What a binder needs to hold one face of VirB7

The target is the putative lipoprotein VirB7 of a type IV secretion system, a family of bacterial machines that move DNA or proteins out of the cell. The sequence here may be one domain of it.

Target sequence: MKKMILILGMALTLTACQKLPEPVCYGRAMVGGVDTGVPIYAIKKEGHYTLYRAGSVFNWRWVGSGAFTSLSSCPKI

The site is mostly strands, with loops between them and a short helical stretch at Gly66 and Ala67. Its chemistry is mixed. Tyr49, Leu51, Trp62 and Val63 offer greasy or aromatic surface, Arg53 and Arg61 carry positive charge, Glu46 is negative, and the loops bring His48, Phe58 and Asn59.

The binder is a 90-residue minibinder made of three helices, and helices 2 and 3 do most of the work at the interface.

Starting binder sequence: SLKVQKLKKKFQKKLDSLKKEVDAKHSPELRMYYEMFKNNINMDIVDLEMMIQEGKKEGASEAEEDALIAIIEEDMNEIIQMLKAMIAAQ

The two are predicted to dock like this:
Amino acid sequence: MKKMILILGMALTLTACQKLPEPVCYGRAMVGGVDTGVPIYAIKKEGHYTLYRAGSVFNWRWVGSGAFTSLSSCPKI
Amino acid sequence: SLKVQKLKKKFQKKLDSLKKEVDAKHSPELRMYYEMFKNNINMDIVDLEMMIQEGKKEGASEAEEDALIAIIEEDMNEIIQMLKAMIAAQ
């Protein structure tokens, strides 16, 4: 009886925590004069344009490479 | 560009309409999110203008430019949908 209650409790808490995506890489950007690490969740190419799906200060938006001071940790595509 | 100015005006109208709904809720938290999302949309327009200028210098075609605009407009639409959902949850 006590073992079943503990198992059910653990399973519920574990499933509630499984929603965060893993970043592909981190970009560097100047935010208010501070060099800041920014998680990048996707990269895509549209002809001459390369777009980065950026979190943190960019709030999950597609932005160009000009938004960053460095993308050295990101895969080239 | 004329296409980007039309896009900017379209979303300014959407934001103005939503601001009335946000103000009616009398919620400082909701107002803070409204201002953040408004700023995100304004930055999407600035970023789009900069990318288009760079692309013209690099020989980007009108079709590539149109595809870029569509990608950024989709982001702006998602921002509007998120704001609408937050207003409805109040």

Every structure and every result below is computed: the changes in binding are predictions, and none has been measured. Each mutant is compared with the current lead, the best design so far, which at first is the starting binder.

Q: Ala67 sits on helix 3 of the binder. What happens with arginine in place of Ala67?

A: This edit is predicted to boost binding, and the mutant becomes the current lead. The small alanine only touches the target's Glu46, whereas Arg67 forms a salt bridge with it. Opposite charges meeting is a likely reason for the gain. The pose also shifts, bringing binder Met43 against Phe58 and Asn40 into a hydrogen bond with Asn59, while binder Asp47 trades its salt bridge with Arg61 for contact with Val63.

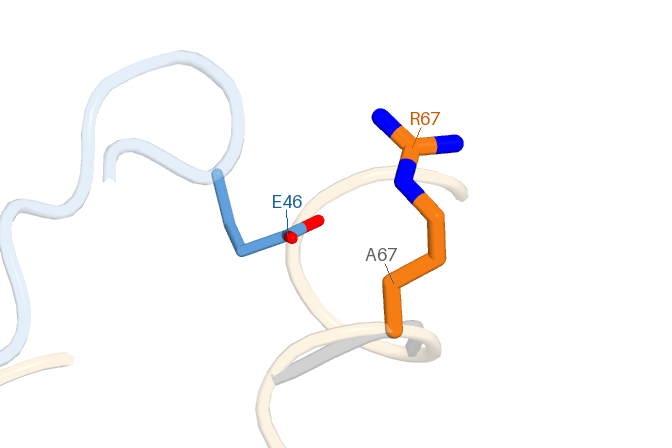
Arginine in place of Ala67, with the old side chain in gray, the new one in orange and the target's Glu46 in blue. Here and below, any dashes link polar atoms that lie close in one sampled model; the text follows the consensus of the predictions, so the two can differ.

Q: Further along helix 3, what does tyrosine in place of Met82 do?

A: Computed binding is about level, so the current lead stays. Neither methionine nor tyrosine makes a steady contact with the target here. The hydrogen bond from binder Asn40 to Asn59 drops out of the model, yet the prediction hardly moves.

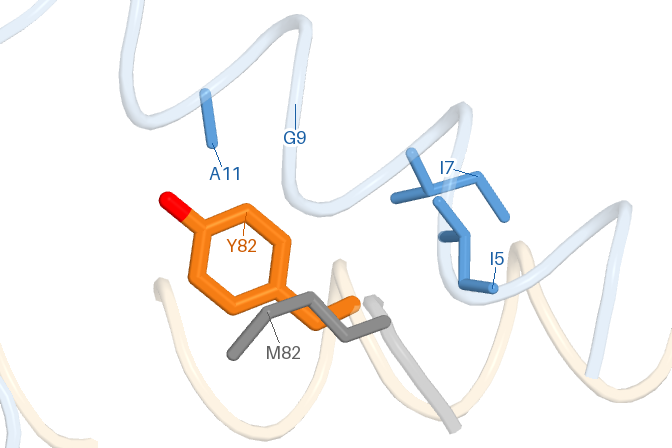
Tyrosine in place of Met82, with the target's Ile5, Ile7, Gly9 and Ala11.

Q: Two edits now come together: lysine in place of Ala24 on helix 1, and asparagine in place of Asp75 on helix 3. How does the pair fare?

A: The pair is a poorer predicted binder, and the current lead is kept. Residue 24 has no steady contact before or after. Asp75 has a salt bridge with the target's Arg53, which Asn75 loses, though it still touches Arg61 and hydrogen-bonds to the backbone of Trp62. Asparagine has no charge to offer an arginine, which may account for part of the loss. Contacts elsewhere, including Ile72 against Trp62, also go, and the two edits were not tested apart.

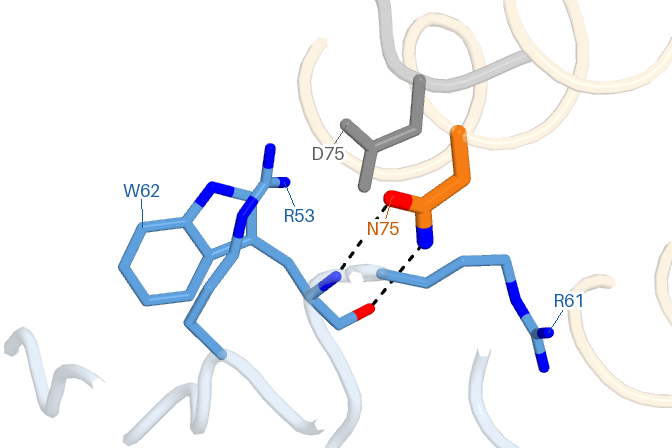
Asparagine in place of Asp75, with the target's Arg53, Arg61 and Trp62.

Q: Another pair: lysine in place of Arg31 on helix 2, and tyrosine in place of Ala60 in the loop between helices 2 and 3. Better or worse?

A: Better, by prediction, and this mutant is the new current lead. Residue 31 makes no steady contact in either form. Residue 60 rests on His48 and Tyr49 both before and after, but tyrosine brings a larger, aromatic surface to those two rings, which may help. Binder Glu64 also comes to touch Tyr49, while a backbone hydrogen bond from Glu58 to His48 is lost. Since the edits arrived together, the gain belongs to the pair.

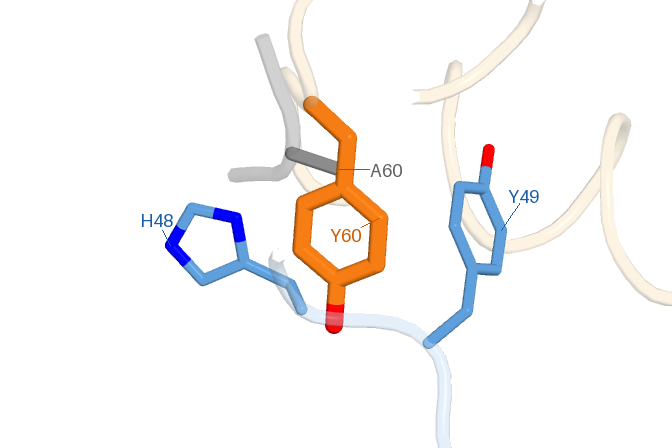
Tyrosine in place of Ala60, with the target's His48 and Tyr49.

Q: Back at position 67, now an arginine, what follows from phenylalanine in place of Arg67?

A: A large predicted loss; the current lead is unchanged. Phe67 still lies against Glu46, but the salt bridge is gone, and an uncharged ring is a poor match for a negative side chain. The pose shifts too: binder Asp47 regains its salt bridge with Arg61 but gives up its hydrogen bond to the backbone of Gly64, and Met43 leaves Phe58.

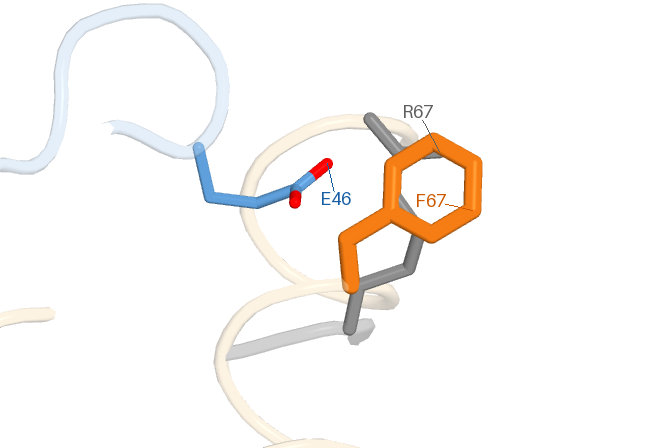
Phenylalanine in place of Arg67, with the target's Glu46.

Q: Gly55 lies on helix 2, near the edge of the contact area. What does tyrosine in place of Gly55 do?

A: Computed binding goes down sharply, so this mutant is set aside. Glycine makes only a marginal contact with the target's Tyr49. With Tyr55, the model no longer settles on a trustworthy placement, so there are no new contacts to read. A large side chain where there was none may simply not fit.

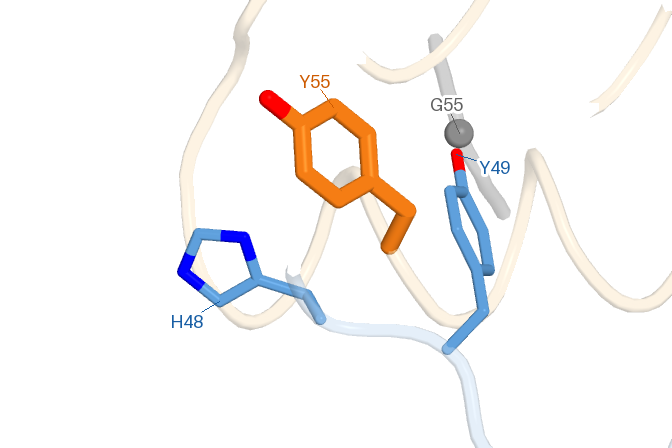
Tyrosine in place of Gly55, with the target's His48 and Tyr49.

Q: Would a smaller greasy residue suit position 67? Consider valine in place of Arg67.

A: It is predicted to diminish binding by a wide margin, and the current lead holds. Val67 keeps some contact with Glu46 but, like phenylalanine, cannot form the salt bridge. Two uncharged side chains of different size fail alike in the model, which suggests that charge is what matters here.

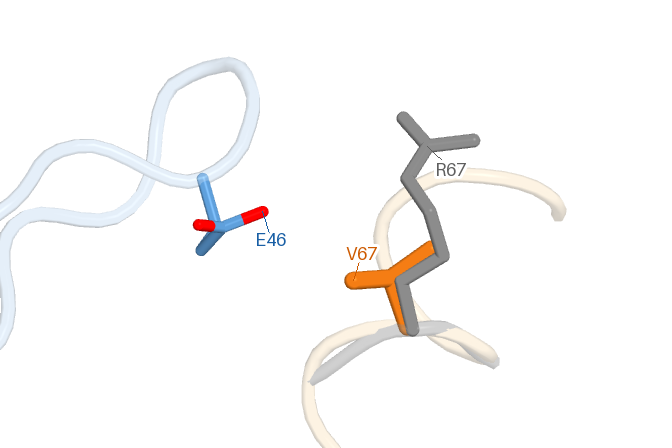
Valine in place of Arg67, with the target's Glu46.

Q: If position 55 is given a flexible, charged side chain instead, with lysine in place of Gly55, what then?

A: This is a poorer predicted binder, and the current lead remains. Lys55 finds no steady partner on the target, and the binder is modelled in a different pose. As with tyrosine, adding a side chain at this glycine is predicted to cost binding, so lack of room is a reasonable guess.

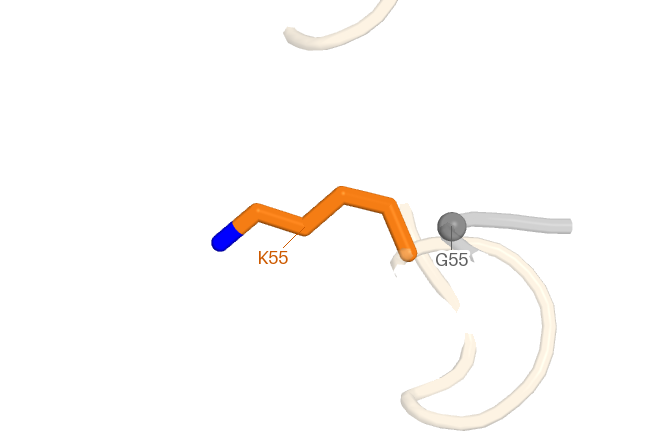
Lysine in place of Gly55, where no target residue is close enough to be drawn.

Q: Two neighbours on helix 3 change at once: tyrosine in place of Glu64 and aspartate in place of Glu65. What is the result?

A: A severe predicted loss, leaving the current lead in place. Glu64 touches Gly47, His48 and Tyr49 and hydrogen-bonds to His48, both to its side chain and to its backbone. Glu65 only grazes Tyr49. The double mutant has no reliable pose, so its contacts cannot be compared. Losing the acid at 64 may be to blame, but this pair alone cannot show it.

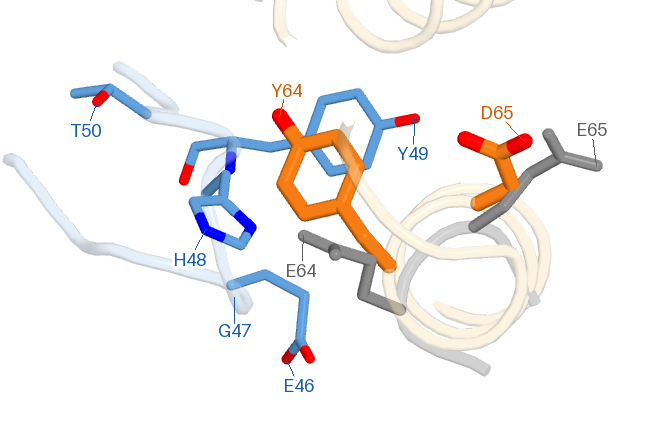
Tyrosine in place of Glu64 and aspartate in place of Glu65, with the target's Glu46, Gly47, His48, Tyr49 and Thr50.

Q: What if the charge at 64 is kept but the side chain is shortened, with aspartate in place of Glu64?

A: Computed binding again falls a long way, and the current lead stands. Asp64 keeps both hydrogen bonds to His48 but no longer packs against it. The pose shifts, gaining salt bridges from Asp47 to Arg61 and from Glu78 to Arg53, while Met43 loses Phe58 and Asp47 loses the backbone of Gly64. The shorter reach of aspartate is a plausible cause, though the new salt bridges make the size of the drop hard to explain from contacts alone.

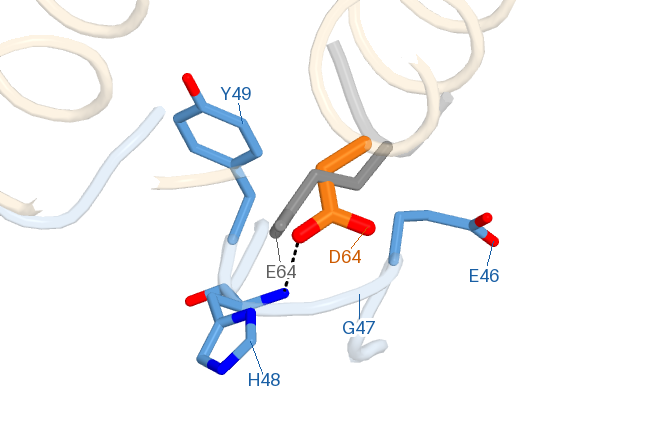
Aspartate in place of Glu64, with the target's Glu46, Gly47, His48 and Tyr49.

Q: And the same shortening next door, aspartate in place of Glu65, on its own?

A: The prediction barely changes, and the current lead is retained. Asp65 gains a hydrogen bond to Tyr49 and packs on it, but Glu64 loses its own packing on that tyrosine. The two changes may roughly cancel.

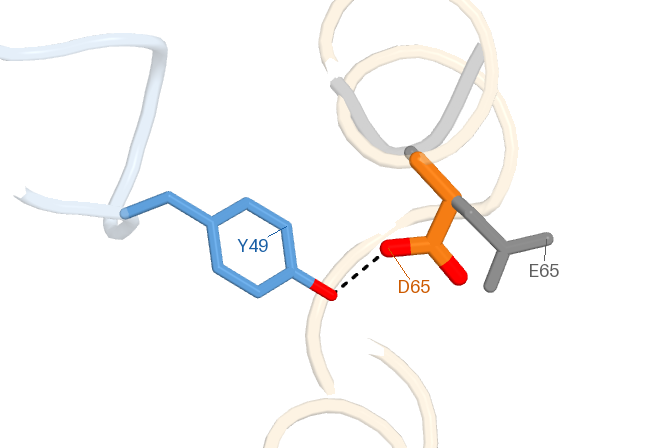
Aspartate in place of Glu65, with the target's Tyr49.

Q: Asn40 is near the start of helix 2. What does aspartate in place of Asn40 do?

A: It brings a predicted loss, so the edit is not carried forward. Asp40 keeps the hydrogen bond to Asn59 and the contact with Arg61, and even packs on Asn59. Elsewhere, Met43 leaves Phe58 and Asp75 no longer touches Arg61. Those losses may contribute, but the contacts at position 40 itself do not explain the result.

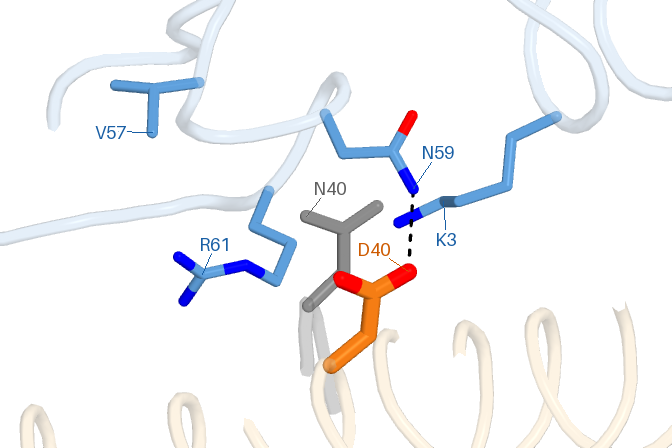
Aspartate in place of Asn40, with the target's Lys3, Val57, Asn59 and Arg61.

Q: Two greasy replacements come together: phenylalanine in place of Met50 on helix 2, and leucine in place of Tyr60 in the loop. How do they do?

A: Much worse by prediction, and the current lead is untouched. Met50 rests on Gly66, and Tyr60 on His48 and Tyr49. The mutant yields no dependable pose, so neither new side chain can be assigned a contact. Leucine does lack tyrosine's aromatic ring, but the model does not say which edit does the harm.

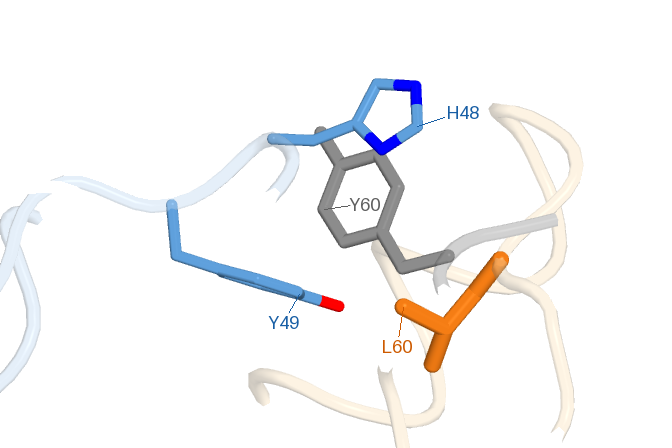
Leucine in place of Tyr60, with the target's His48 and Tyr49.

Q: Both acids on helix 3 now change: phenylalanine in place of Glu64 and serine in place of Asp75. What is the outcome?

A: Predicted binding drops heavily, and the current lead goes on. Glu64 serves His48, while Asp75 pairs with Arg53 and hydrogen-bonds to the backbone of Trp62. The replacements are both uncharged, and the pose becomes unreliable. Loss of charge is a fair suspicion, but the blame cannot be divided between the two.

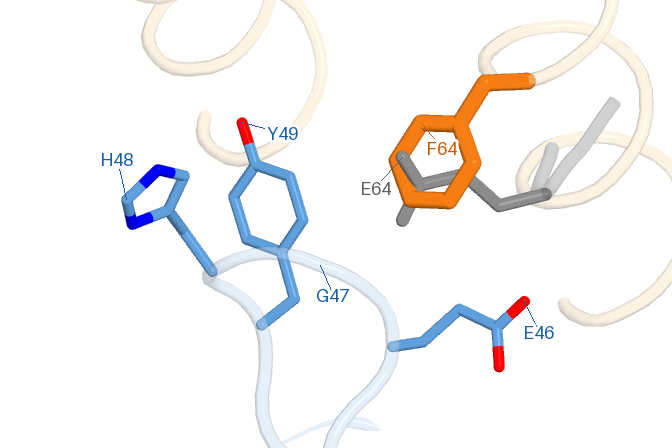
Phenylalanine in place of Glu64, with the target's Glu46, Gly47, His48 and Tyr49.

Q: Asp47 is on helix 2. Does it matter if the acid grows a little longer, with glutamate in place of Asp47?

A: Yes, in the model: this is a poorer predicted binder, and the current lead persists. Glu47 still touches Val63 but loses the hydrogen bond to the backbone of Gly64. Contacts from Met43 to Phe58, Met50 to Gly66 and Asp75 to Arg61 disappear as well. The lost hydrogen bond is a likely part of the cause.

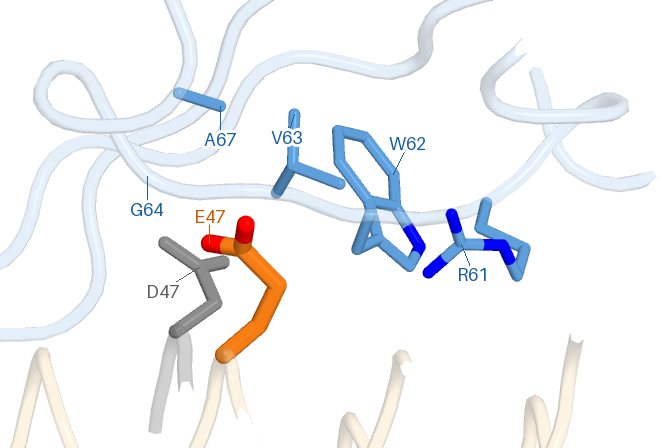
Glutamate in place of Asp47, with the target's Arg61, Trp62, Val63, Gly64 and Ala67.

Q: Is the charge at 64 needed, or only the length? Consider glutamine in place of Glu64.

A: The predicted loss is large, and the current lead keeps its place. Glutamine is close to glutamate in size but has no charge, and the mutant has no trustworthy pose. Set beside the aspartate mutant, this suggests that both the negative charge and the full length count near His48.

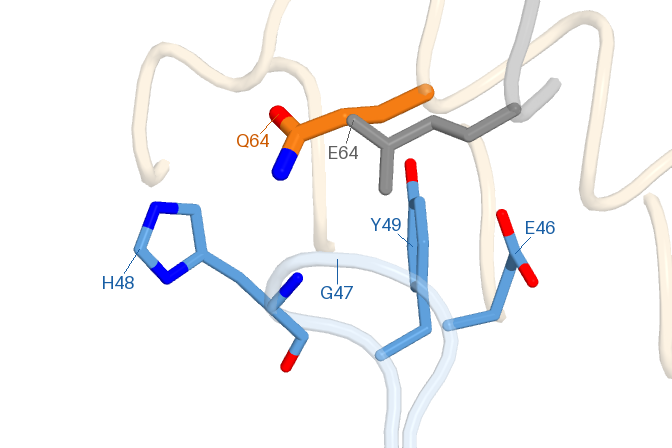
Glutamine in place of Glu64, with the target's Glu46, Gly47, His48 and Tyr49.

Q: What does arginine in place of Met50 on helix 2 do?

A: It is a better predicted binder and becomes the current lead. Met50 only packs on Gly66. Arg50 keeps that contact and adds a hydrogen bond from its side chain to the backbone of Gly66. A polar group that can satisfy exposed backbone, where methionine cannot, probably helps.

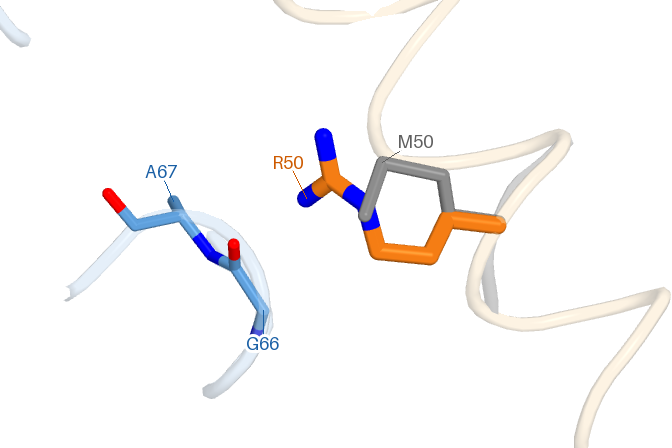
Arginine in place of Met50, with the target's Gly66 and Ala67.

Q: Near the beginning of helix 2, away from the site, what comes of lysine in place of Pro28?

A: Computed binding is essentially unchanged, and the current lead stays as it is. Neither residue has a steady contact with the target, which fits the flat result.

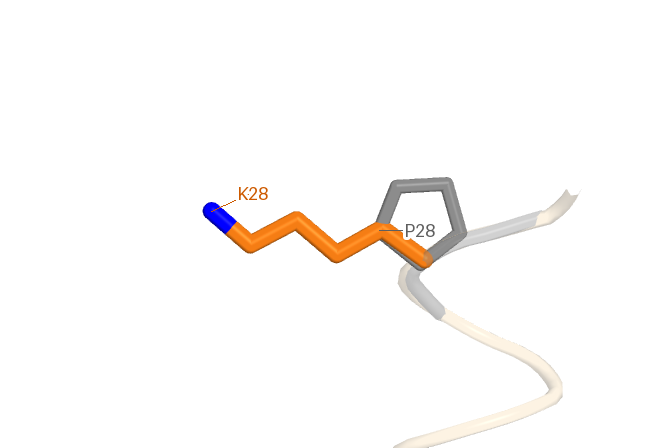
Lysine in place of Pro28, where no target residue is close enough to be drawn.

Q: Finally, position 47 loses its charge, with glutamine in place of Asp47. Does the prediction move?

A: Hardly at all, and the current lead is kept. Gln47 holds the hydrogen bond to the backbone of Gly64, adds one to the backbone of Trp62, and still packs on Val63. In exchange, Arg50 loses its hydrogen bond to Gly66 and Met51 its contact with Gly64. Gains and losses may balance.

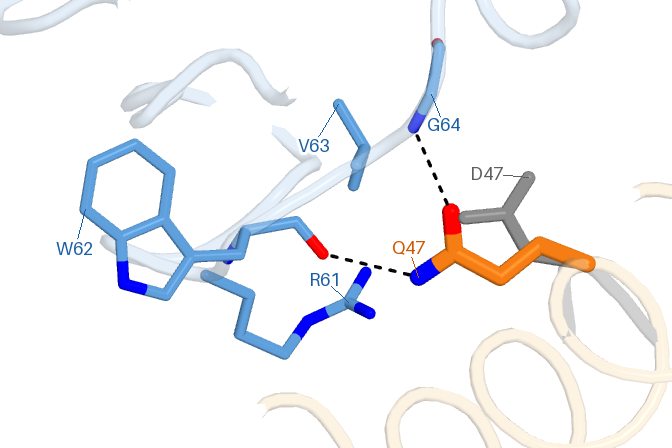
Glutamine in place of Asp47, with the target's Arg61, Trp62, Val63 and Gly64.

The best design overall is therefore the one with Arg67, Lys31, Tyr60 and Arg50. It is predicted to bind far better than the starting binder, and its modelled interface is confident.

Final binder sequence: SLKVQKLKKKFQKKLDSLKKEVDAKHSPELKMYYEMFKNNINMDIVDLERMIQEGKKEGYSEAEEDRLIAIIEEDMNEIIQMLKAMIAAQ

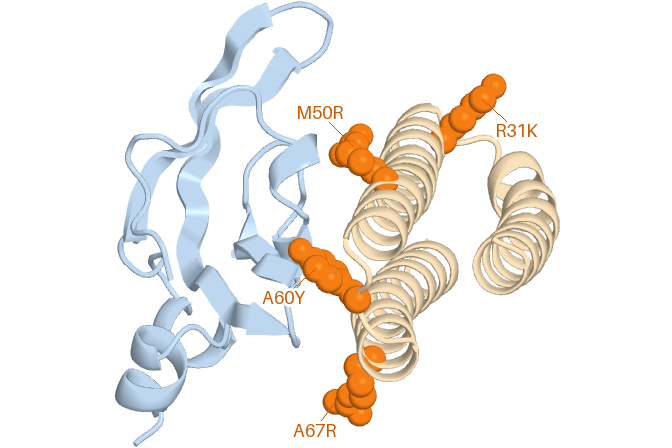
The whole final complex, with the target in pale blue, the binder in pale orange and the side chains that differ from the start as orange spheres.

What, then, does this target want from a binder? The predictions favor a greasy core with well-placed polar and charged groups around it. In the final model, binder Met51, Leu68, Ile71 and Ile72 cover Tyr49, Leu51 and Trp62, and Met43 reaches Phe58. None of these five was itself varied, so their value is inferred from contacts alone.

Around that core, the clearest demand is at binder position 64, beside His48. Glutamate is favored there, since shortening it or removing its charge is costly in the model. Position 67, facing Glu46, favors arginine over alanine, phenylalanine or valine. Position 50 favors arginine over methionine, with a side chain that can reach the backbone of Gly66. At position 47, what seems to matter is a hydrogen bond to the backbone of Gly64: aspartate and glutamine keep it and score alike in prediction, while glutamate loses it and does worse.

Other lessons are less certain. Aspartate at 75 looks well suited to Arg53, and tyrosine at 60 to His48 and Tyr49, but both were only changed alongside another residue. Asparagine at 40 is preferred to aspartate for reasons the contacts leave unclear.

As for what to avoid, the predictions speak against any side chain tried at Gly55 and against uncharged residues facing Glu46. Positions 28 and 82, which make no steady contact, tolerate the changes tried, as does 65, at the edge of Tyr49, so edits there are expected to bring little.